# Designing a minibinder against a Mesorhizobium DUF995 protein

The site on this DUF995 domain-containing protein, from an unclassified Mesorhizobium, posed a problem of mixed chemistry. Aromatic and aliphatic side chains on its strands lay among arginines and acidic loops, so a binder had to cover greasy surface without stranding charged groups away from water.

Target sequence: MTTITRRAALGAIASVPATAGATAAFASSSLSQPDPHERFQAAVDELKAAAEALDPNIYRWIFNTNGDKQCGLLIAAFRTTTKYEGDGWYATIDGEDHDRIFVERAPERDLNGERWFRLTSYIDGRKCRGFTPESSFTVHYGPRIFEAQS

Starting binder, 69 residues: SNYPIKIELDGEPFPLDGLIDKSKLTEKQRKEAIKQVKEQIKEIKLPTNDLKKLRHYVMLKEQLSYLEQ

All structures and binding outcomes here were computed, and none was measured. Each round made one or two swaps in the best design so far and was judged against it. Swapped residues always belonged to the binder, and the residues they touched to the target.

## The N-terminus, central loop and helices

Round 1 changed serine 1 to lysine, at a tip that only grazed the target's Asp94 and Glu96. The variant was predicted to bind more weakly and was dropped. It could not be placed reliably, so why a positive charge did not help near these acids stayed unclear.

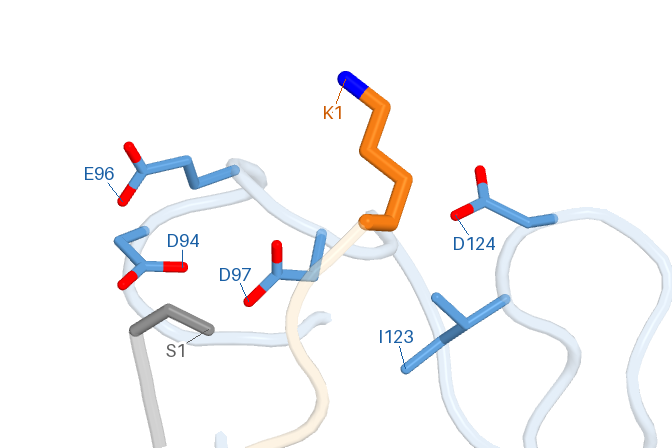
Serine 1 to lysine, overlaid on the earlier pose, with the old side chain gray, the new one orange and target residues including Asp94 and Glu96 blue. These views use one predicted model apiece and draw its polar contacts as dashes; the text follows the consensus of the predictions, so the two can differ.

Round 2 combined leucine 19 to isoleucine with valine 58 to tyrosine. In the central loop, Leu19 had rested on Trp116 and shared a backbone hydrogen bond with Phe131, while Val58, on the second helix, had met Ile62 and Phe78. Predicted affinity decreased sharply, and no dependable pose emerged. Tyrosine may have been too bulky, or isoleucine's branch may have disturbed the loop backbone.

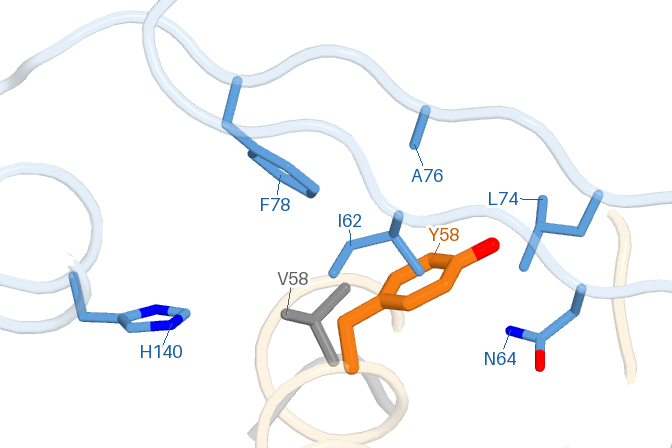
Valine 58 to tyrosine, overlaid on the earlier pose near target Ile62, Phe78 and His140.

Round 3 changed asparagine 2 to histidine and lysine 42 to asparagine. Asn2 had hydrogen-bonded to the backbone of His140, and Lys42, on the first helix, had lacked a lasting partner. The pair ranked higher and was kept. His2 lay against Tyr141, binder residues 42 and 44 made backbone hydrogen bonds with Gln70, and the binder's Arg55 bonded to His140. These links may have outweighed the contacts lost elsewhere, though neither swap could be credited alone.

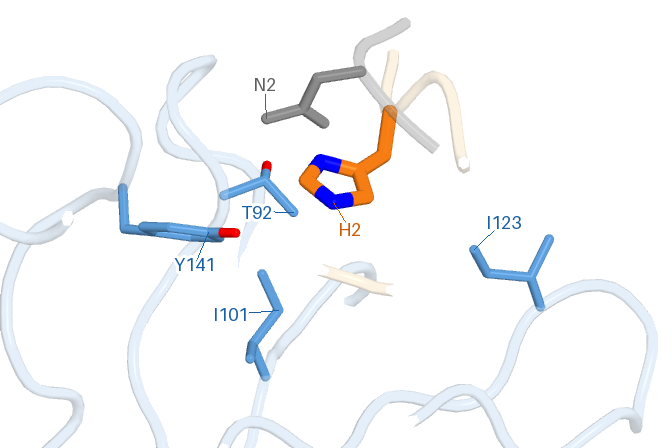
Asparagine 2 to histidine near target Ile101 and Tyr141, with the old binder overlaid on the new pose.

Round 4 tried aspartate 21 to glutamate with lysine 52 to methionine. Asp21, in the central loop, had touched Phe131 and formed a salt bridge with Arg109, while Lys52, on the second helix, had bridged to Asp94. The swaps were predicted to diminish binding greatly. No trustworthy pose was found, but methionine could not have kept a salt bridge, and the longer acid may have fitted poorly.

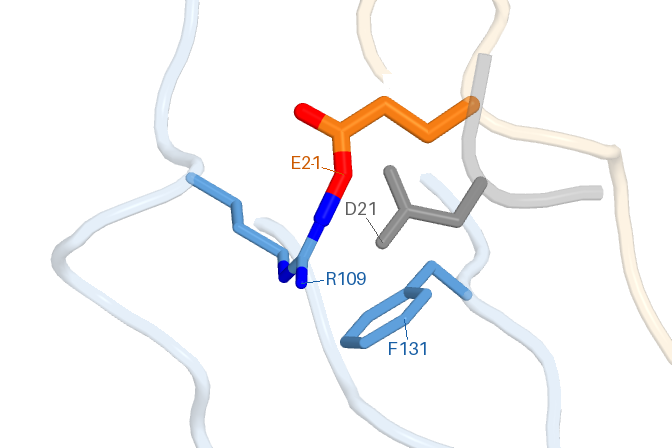
Aspartate 21 to glutamate beside target Arg109 and Phe131.

Round 5 changed proline 15 to arginine and glutamate 62 to arginine. Pro15, on the second strand, had contacted Cys128 and the backbone of Arg129. Glu62, on the second helix, had paired with Arg60 and hydrogen-bonded to His140. The design ranked far lower, and its position on the target was uncertain. Repulsion was a plausible cause, since both new positive charges fell near target arginines.

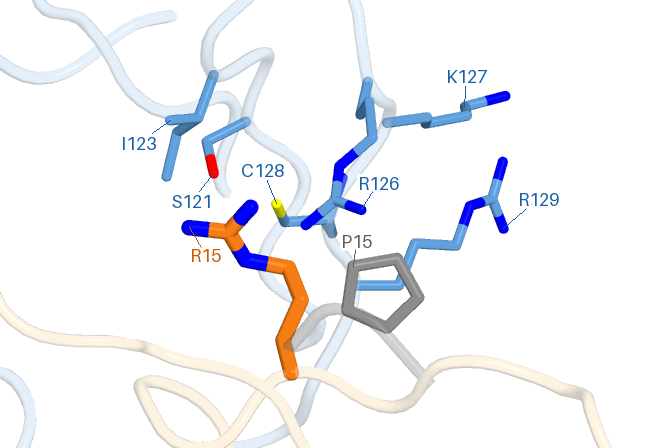
Proline 15 to arginine, overlaid on the earlier pose near target Ile123, Cys128 and Arg129.

## Along the target's strands

Round 6 changed aspartate 17 to proline. This loop residue had touched Ile101, hydrogen-bonded to Ser121 and Tyr141, and paired its backbone with Gly130. Predicted affinity decreased, so the swap was set aside. Proline lay on Ile101 and Leu119 but made none of those bonds, having neither a carboxylate nor a backbone NH. In this setting, its packing apparently did not repay the loss.

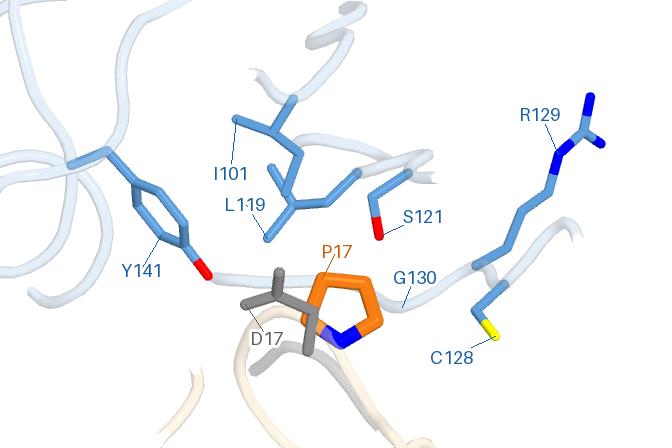
Aspartate 17 to proline among target Ile101, Leu119, Ser121, Gly130 and Tyr141.

Round 7 brought together proline 4 to tyrosine and tyrosine 57 to leucine. Near the N-terminus, Pro4 had leaned on Ile123, and on the second helix Tyr57 had touched Leu74 and hydrogen-bonded to Asp68. Predicted to bind more tightly, this became the best design so far. Tyr4 stayed on Ile123, Leu57 found no regular partner, and some backbone bonds elsewhere disappeared. The contacts did not explain the gain.

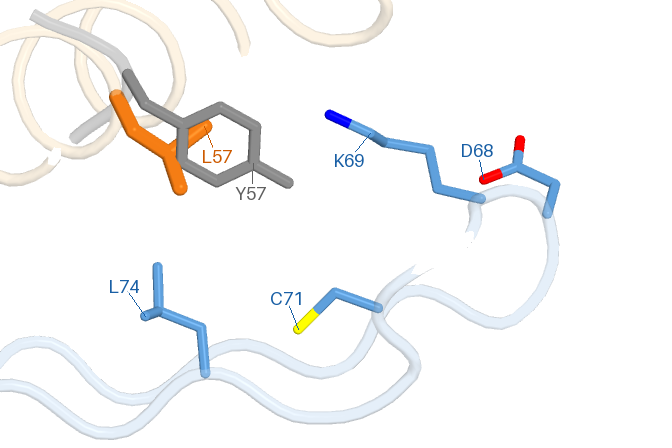
Tyrosine 57 to leucine near target Asp68, Cys71 and Leu74.

Round 8 changed proline 15 to threonine and leucine 19 to lysine. Pro15 had sat on Cys128, and Leu19 against Trp116 and the Phe131 backbone. Predicted affinity fell steeply. Thr15 also reached Ile123 and Lys19 kept leucine's partners, but the binder's Lys52 lost its bridge to Asp94. Placing polar groups on these largely nonpolar patches probably carried a cost in shedding water.

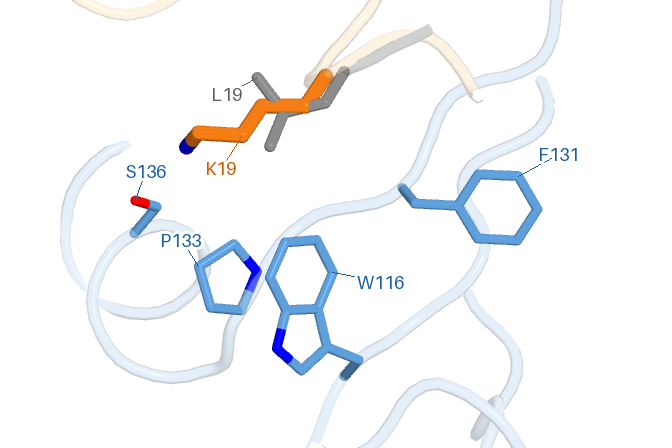
Leucine 19 to lysine beside target Trp116, Phe131 and Pro133.

Round 9 paired proline 15 to phenylalanine with aspartate 17 to proline. Pro15 had still rested on Cys128. Asp17 had touched Ile101, Leu119 and Cys128, with hydrogen bonds to His98, Ser121, Gly130 and Tyr141. The pair was predicted to boost binding and was carried forward. Phe15 covered Ile123 and Cys128, while Pro17 nestled among Ile101, Leu119 and residues 128 to 130, its backbone bonding to Tyr141. Since Pro17 alone had ranked lower, the two rings may have worked as one hydrophobic surface, although the swaps of round 7 had also intervened.

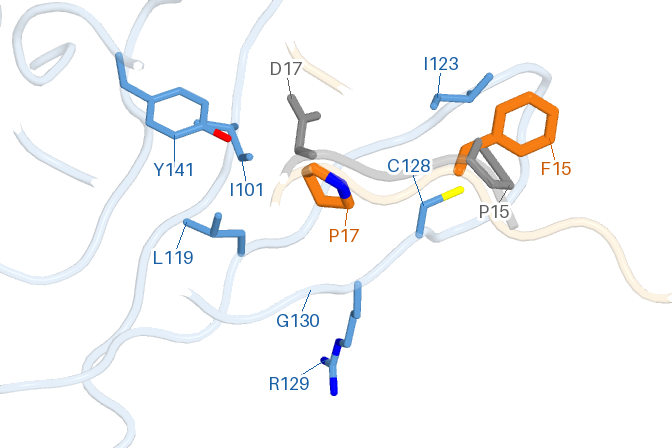
Proline 15 to phenylalanine and aspartate 17 to proline, with target Ile101, Leu119, Ile123 and Cys128.

Round 10 changed tyrosine 3 to aspartate and glycine 18 to proline. Tyr3 had lain against Thr92, and Gly18 had only brushed Leu119, Gly130, Phe131 and Tyr141. The variant ranked much lower and gave no convincing pose. Proline may have forbidden a loop shape that glycine allowed, or aspartate may have been repelled by the target's acidic loop.

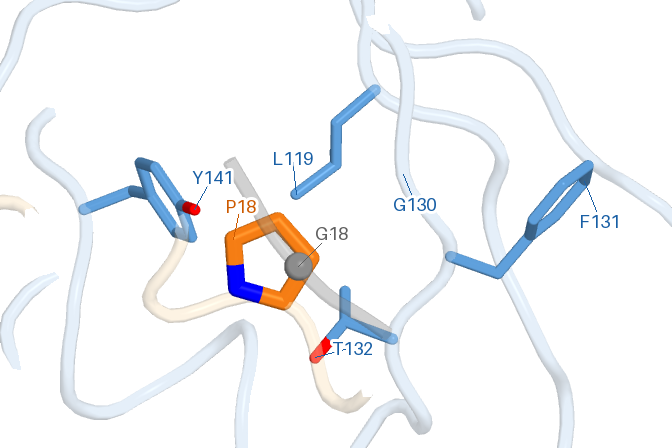
Glycine 18 to proline near target Leu119, Gly130, Phe131 and Tyr141.

## The second helix and surrounding loops

Round 11 tried leucine 19 to threonine with valine 58 to leucine. Leu19 had held Trp116 and the Phe131 backbone, and Val58 had sat among Arg60, Ile62, Phe78 and His140. Weaker binding was predicted. Leu58 kept the same neighbours, whereas Thr19 kept the backbone bond but lost Trp116. Uncovering that aromatic ring was a likely contributor, though the swaps were not tested separately.

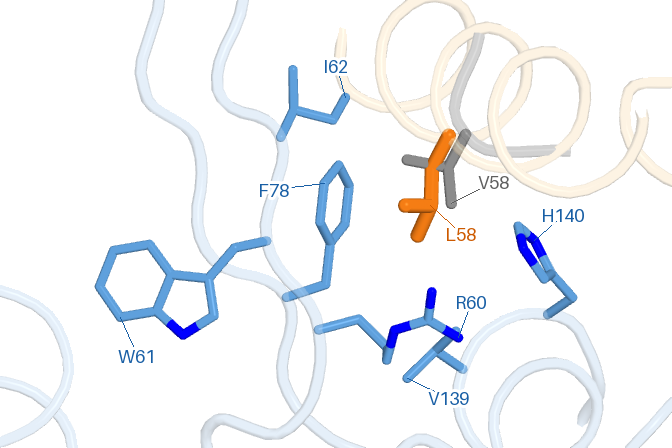
Valine 58 to leucine among target Arg60, Ile62, Phe78 and His140.

Round 12 changed leucine 46 to phenylalanine and arginine 55 to glutamine. Leu46, between the helices, had touched Asn64 and Leu74. Arg55 had stretched across Phe78 and Ile93 and bonded to the Val139 backbone. This design ranked lower. Phe46 met Cys71 and Leu74, and Gln55 kept Phe78 and Val139 and engaged His140, but no longer reached Ile93. Arginine's length or charge may have been missed.

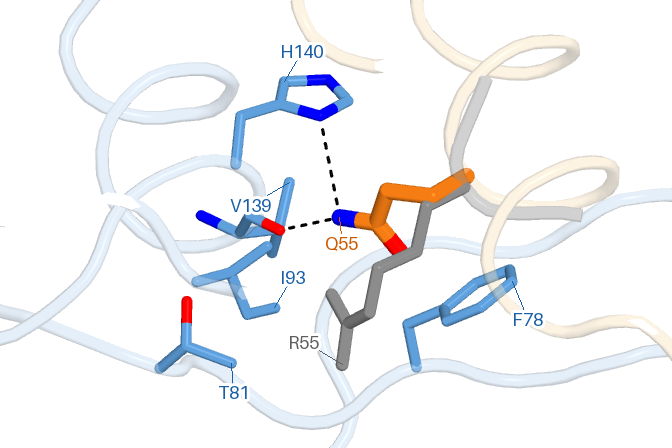
Arginine 55 to glutamine near target Phe78, Ile93, Val139 and His140.

Round 13 changed histidine 2 to asparagine, restoring the starting residue where His2 by then only skimmed Asp94. Predicted affinity increased, and the swap was retained. Asn2 made only faint contact with Asp94 and Gly95, but the binder's Tyr3 gained a hydrogen bond to Ser121, and its Arg55 bridged to Asp94 and settled on His140. The benefit therefore seemed indirect. A residue accepted as half of a pair had proved worth revisiting alone.

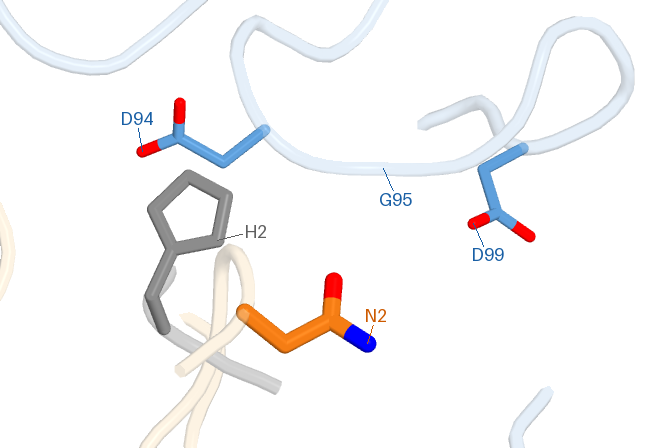
Histidine 2 to asparagine near target Asp94, Gly95 and Asp99.

## The rim of the interface

Round 14 changed proline 13 to asparagine, on the second strand, and lysine 45 to isoleucine, between the helices. Neither had touched the target consistently. The swaps were predicted to diminish binding. Asn13 stayed clear and Ile45 just reached Asp68 and Gln70. The binder's Tyr3 lost its bond to Ser121 and its Arg55 left His140, which may have outweighed new packing elsewhere.

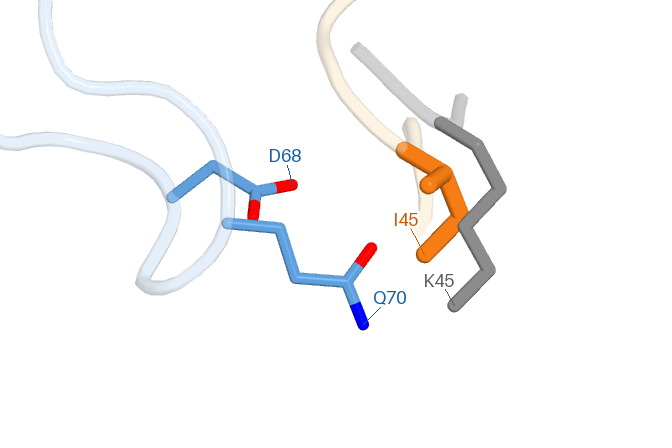
Lysine 45 to isoleucine near target Asp68 and Gln70.

Round 15 combined leucine 16 to isoleucine with lysine 45 to isoleucine. Leu16, on the second strand, had grazed Arg129, and Lys45 had no fixed partner. Predicted affinity was essentially unchanged, and neither swap was kept. Ile16 and Ile45 touched Arg129 and Gln70, respectively, perhaps too lightly to matter. This hinted that the swap at position 13 had driven the previous loss.

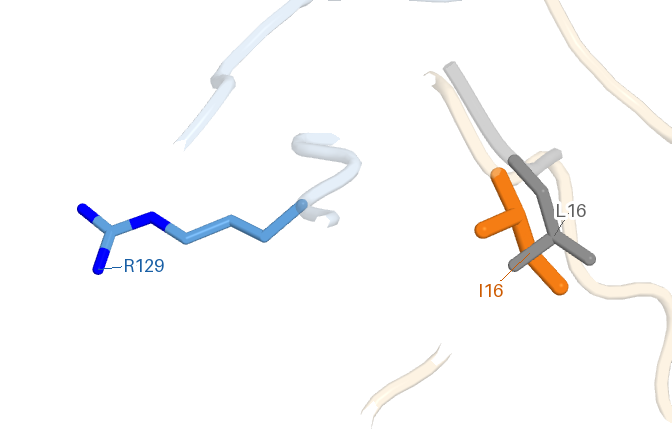
Leucine 16 to isoleucine beside target Arg129.

Round 16 changed serine 23 to asparagine, at a loop position without sustained target contact. The design ranked about level, and serine stayed. Asparagine found no partner either, as expected for a small polar residue outside the interface.

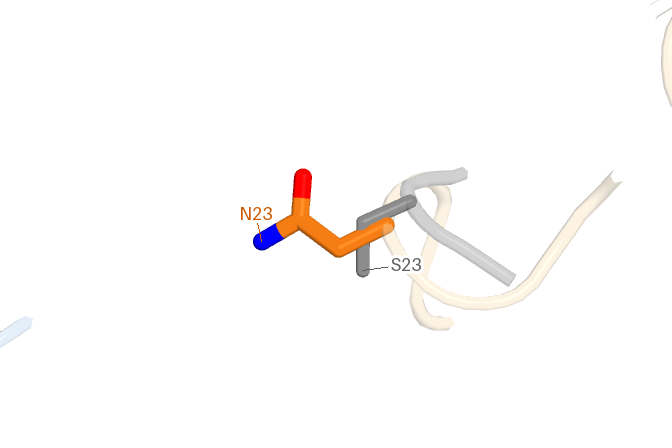
Serine 23 to asparagine, with no target residue near enough to show.

## Aromatic patches and their charged borders

Round 17 changed phenylalanine 15 to tyrosine and aspartate 21 to leucine. Phe15 had covered Ile123 and Cys128, and Asp21 had touched Phe131. The variant was predicted to bind far more weakly. Yet Tyr15 added Arg126 and a hydrogen bond to Asp124, and Leu21 added Arg109 and Trp116. Charge may have mattered more than these gains: with the acid gone, the binder's Lys24 sat close to the target's Arg109, and the bridge from Arg55 to Asp94 was also lost.

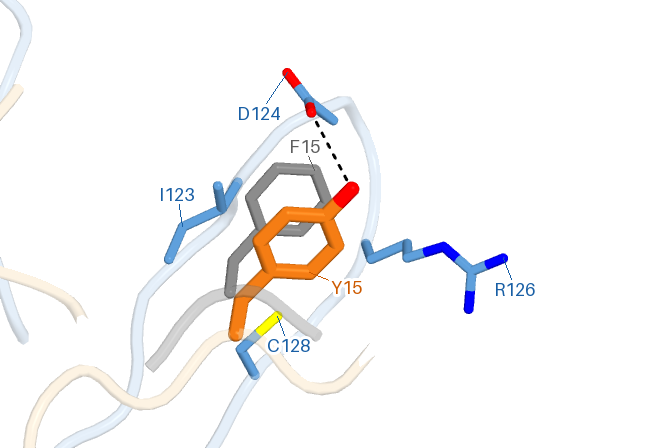
Phenylalanine 15 to tyrosine among target Ile123, Asp124, Arg126 and Cys128.

Round 18 paired asparagine 2 to glycine with arginine 55 to methionine. Asn2 had brushed Asp94 and Gly95, while Arg55 had lain on Phe78, Ile93 and His140 and bridged to Asp94. Predicted affinity decreased greatly. Gly2 hardly met the target, and Met55 kept only Phe78 and His140. As in round 12, the loss of arginine's reach and charge was a likely cause, though glycine could also have loosened the terminus.

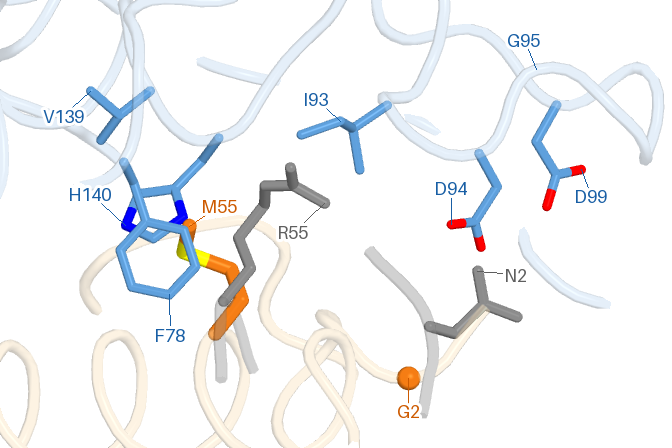
Arginine 55 to methionine and asparagine 2 to glycine, with target Phe78, Ile93, Asp94 and His140.

Round 19 changed only aspartate 21 to glutamate, where Asp21 had rested on Phe131. The design ranked far lower. Glu21 kept that contact and bridged to Arg109, but the binder's Tyr3 lost its bond to Ser121, its Leu46 left Cys71, and its Arg55 lost the Asp94 bridge. Fitting the longer side chain may have shifted the whole binder, and this swap could have sufficed for the loss in round 4.

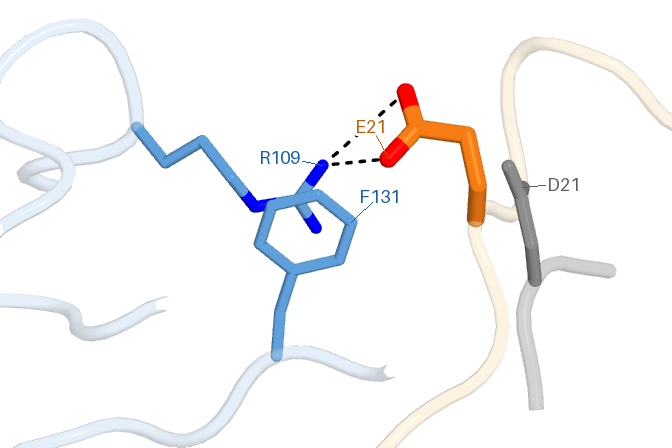
Aspartate 21 to glutamate with target Arg109 and Phe131.

## The whole interface

The best design overall came from round 13 and ranked far higher than the start, with a confidently modelled interface. It carried proline 4 to tyrosine, proline 15 to phenylalanine, aspartate 17 to proline, lysine 42 to asparagine and tyrosine 57 to leucine.

Its sequence: SNYYIKIELDGEPFFLPGLIDKSKLTEKQRKEAIKQVKEQINEIKLPTNDLKKLRHLVMLKEQLSYLEQ

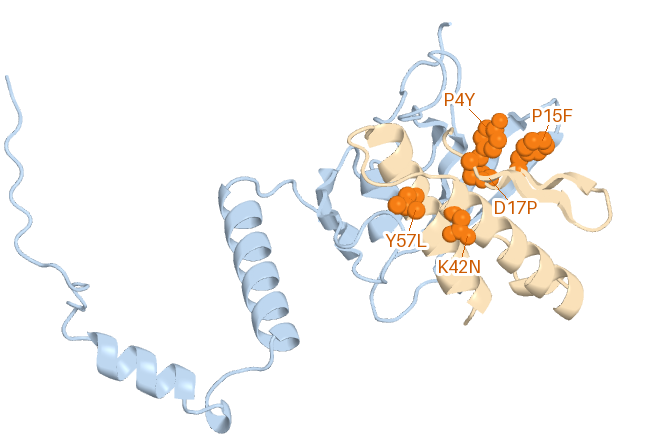
The final complex, with the target pale blue, the binder pale orange and side chains that differ from the start as orange spheres.

The predictions favored a run of nonpolar binder side chains along the target's strands: Tyr4 and Phe15 at Ile123, Pro17 on Ile101 and Leu119 when accompanied by Phe15, and Leu19 on Trp116 with its backbone bonded to Phe131. Beside these, they favored keeping Tyr3 near Ser121, glycine at position 18 and, most clearly, a short acid at position 21. On the second helix, they favored a compact Val58 against Ile62 and Phe78, a long, positive Arg55 reaching Asp94, Lys52 near that same acid, and Glu62 facing Arg60.

They disfavored glutamate at binder position 21 and, on the evidence of paired swaps, polar or charged residues at 15 and 19, extra bulk at 58, neutral residues at 55 and a positive charge at 62. An added hydrogen bond or salt bridge was no guarantee of higher predicted affinity when contacts elsewhere gave way.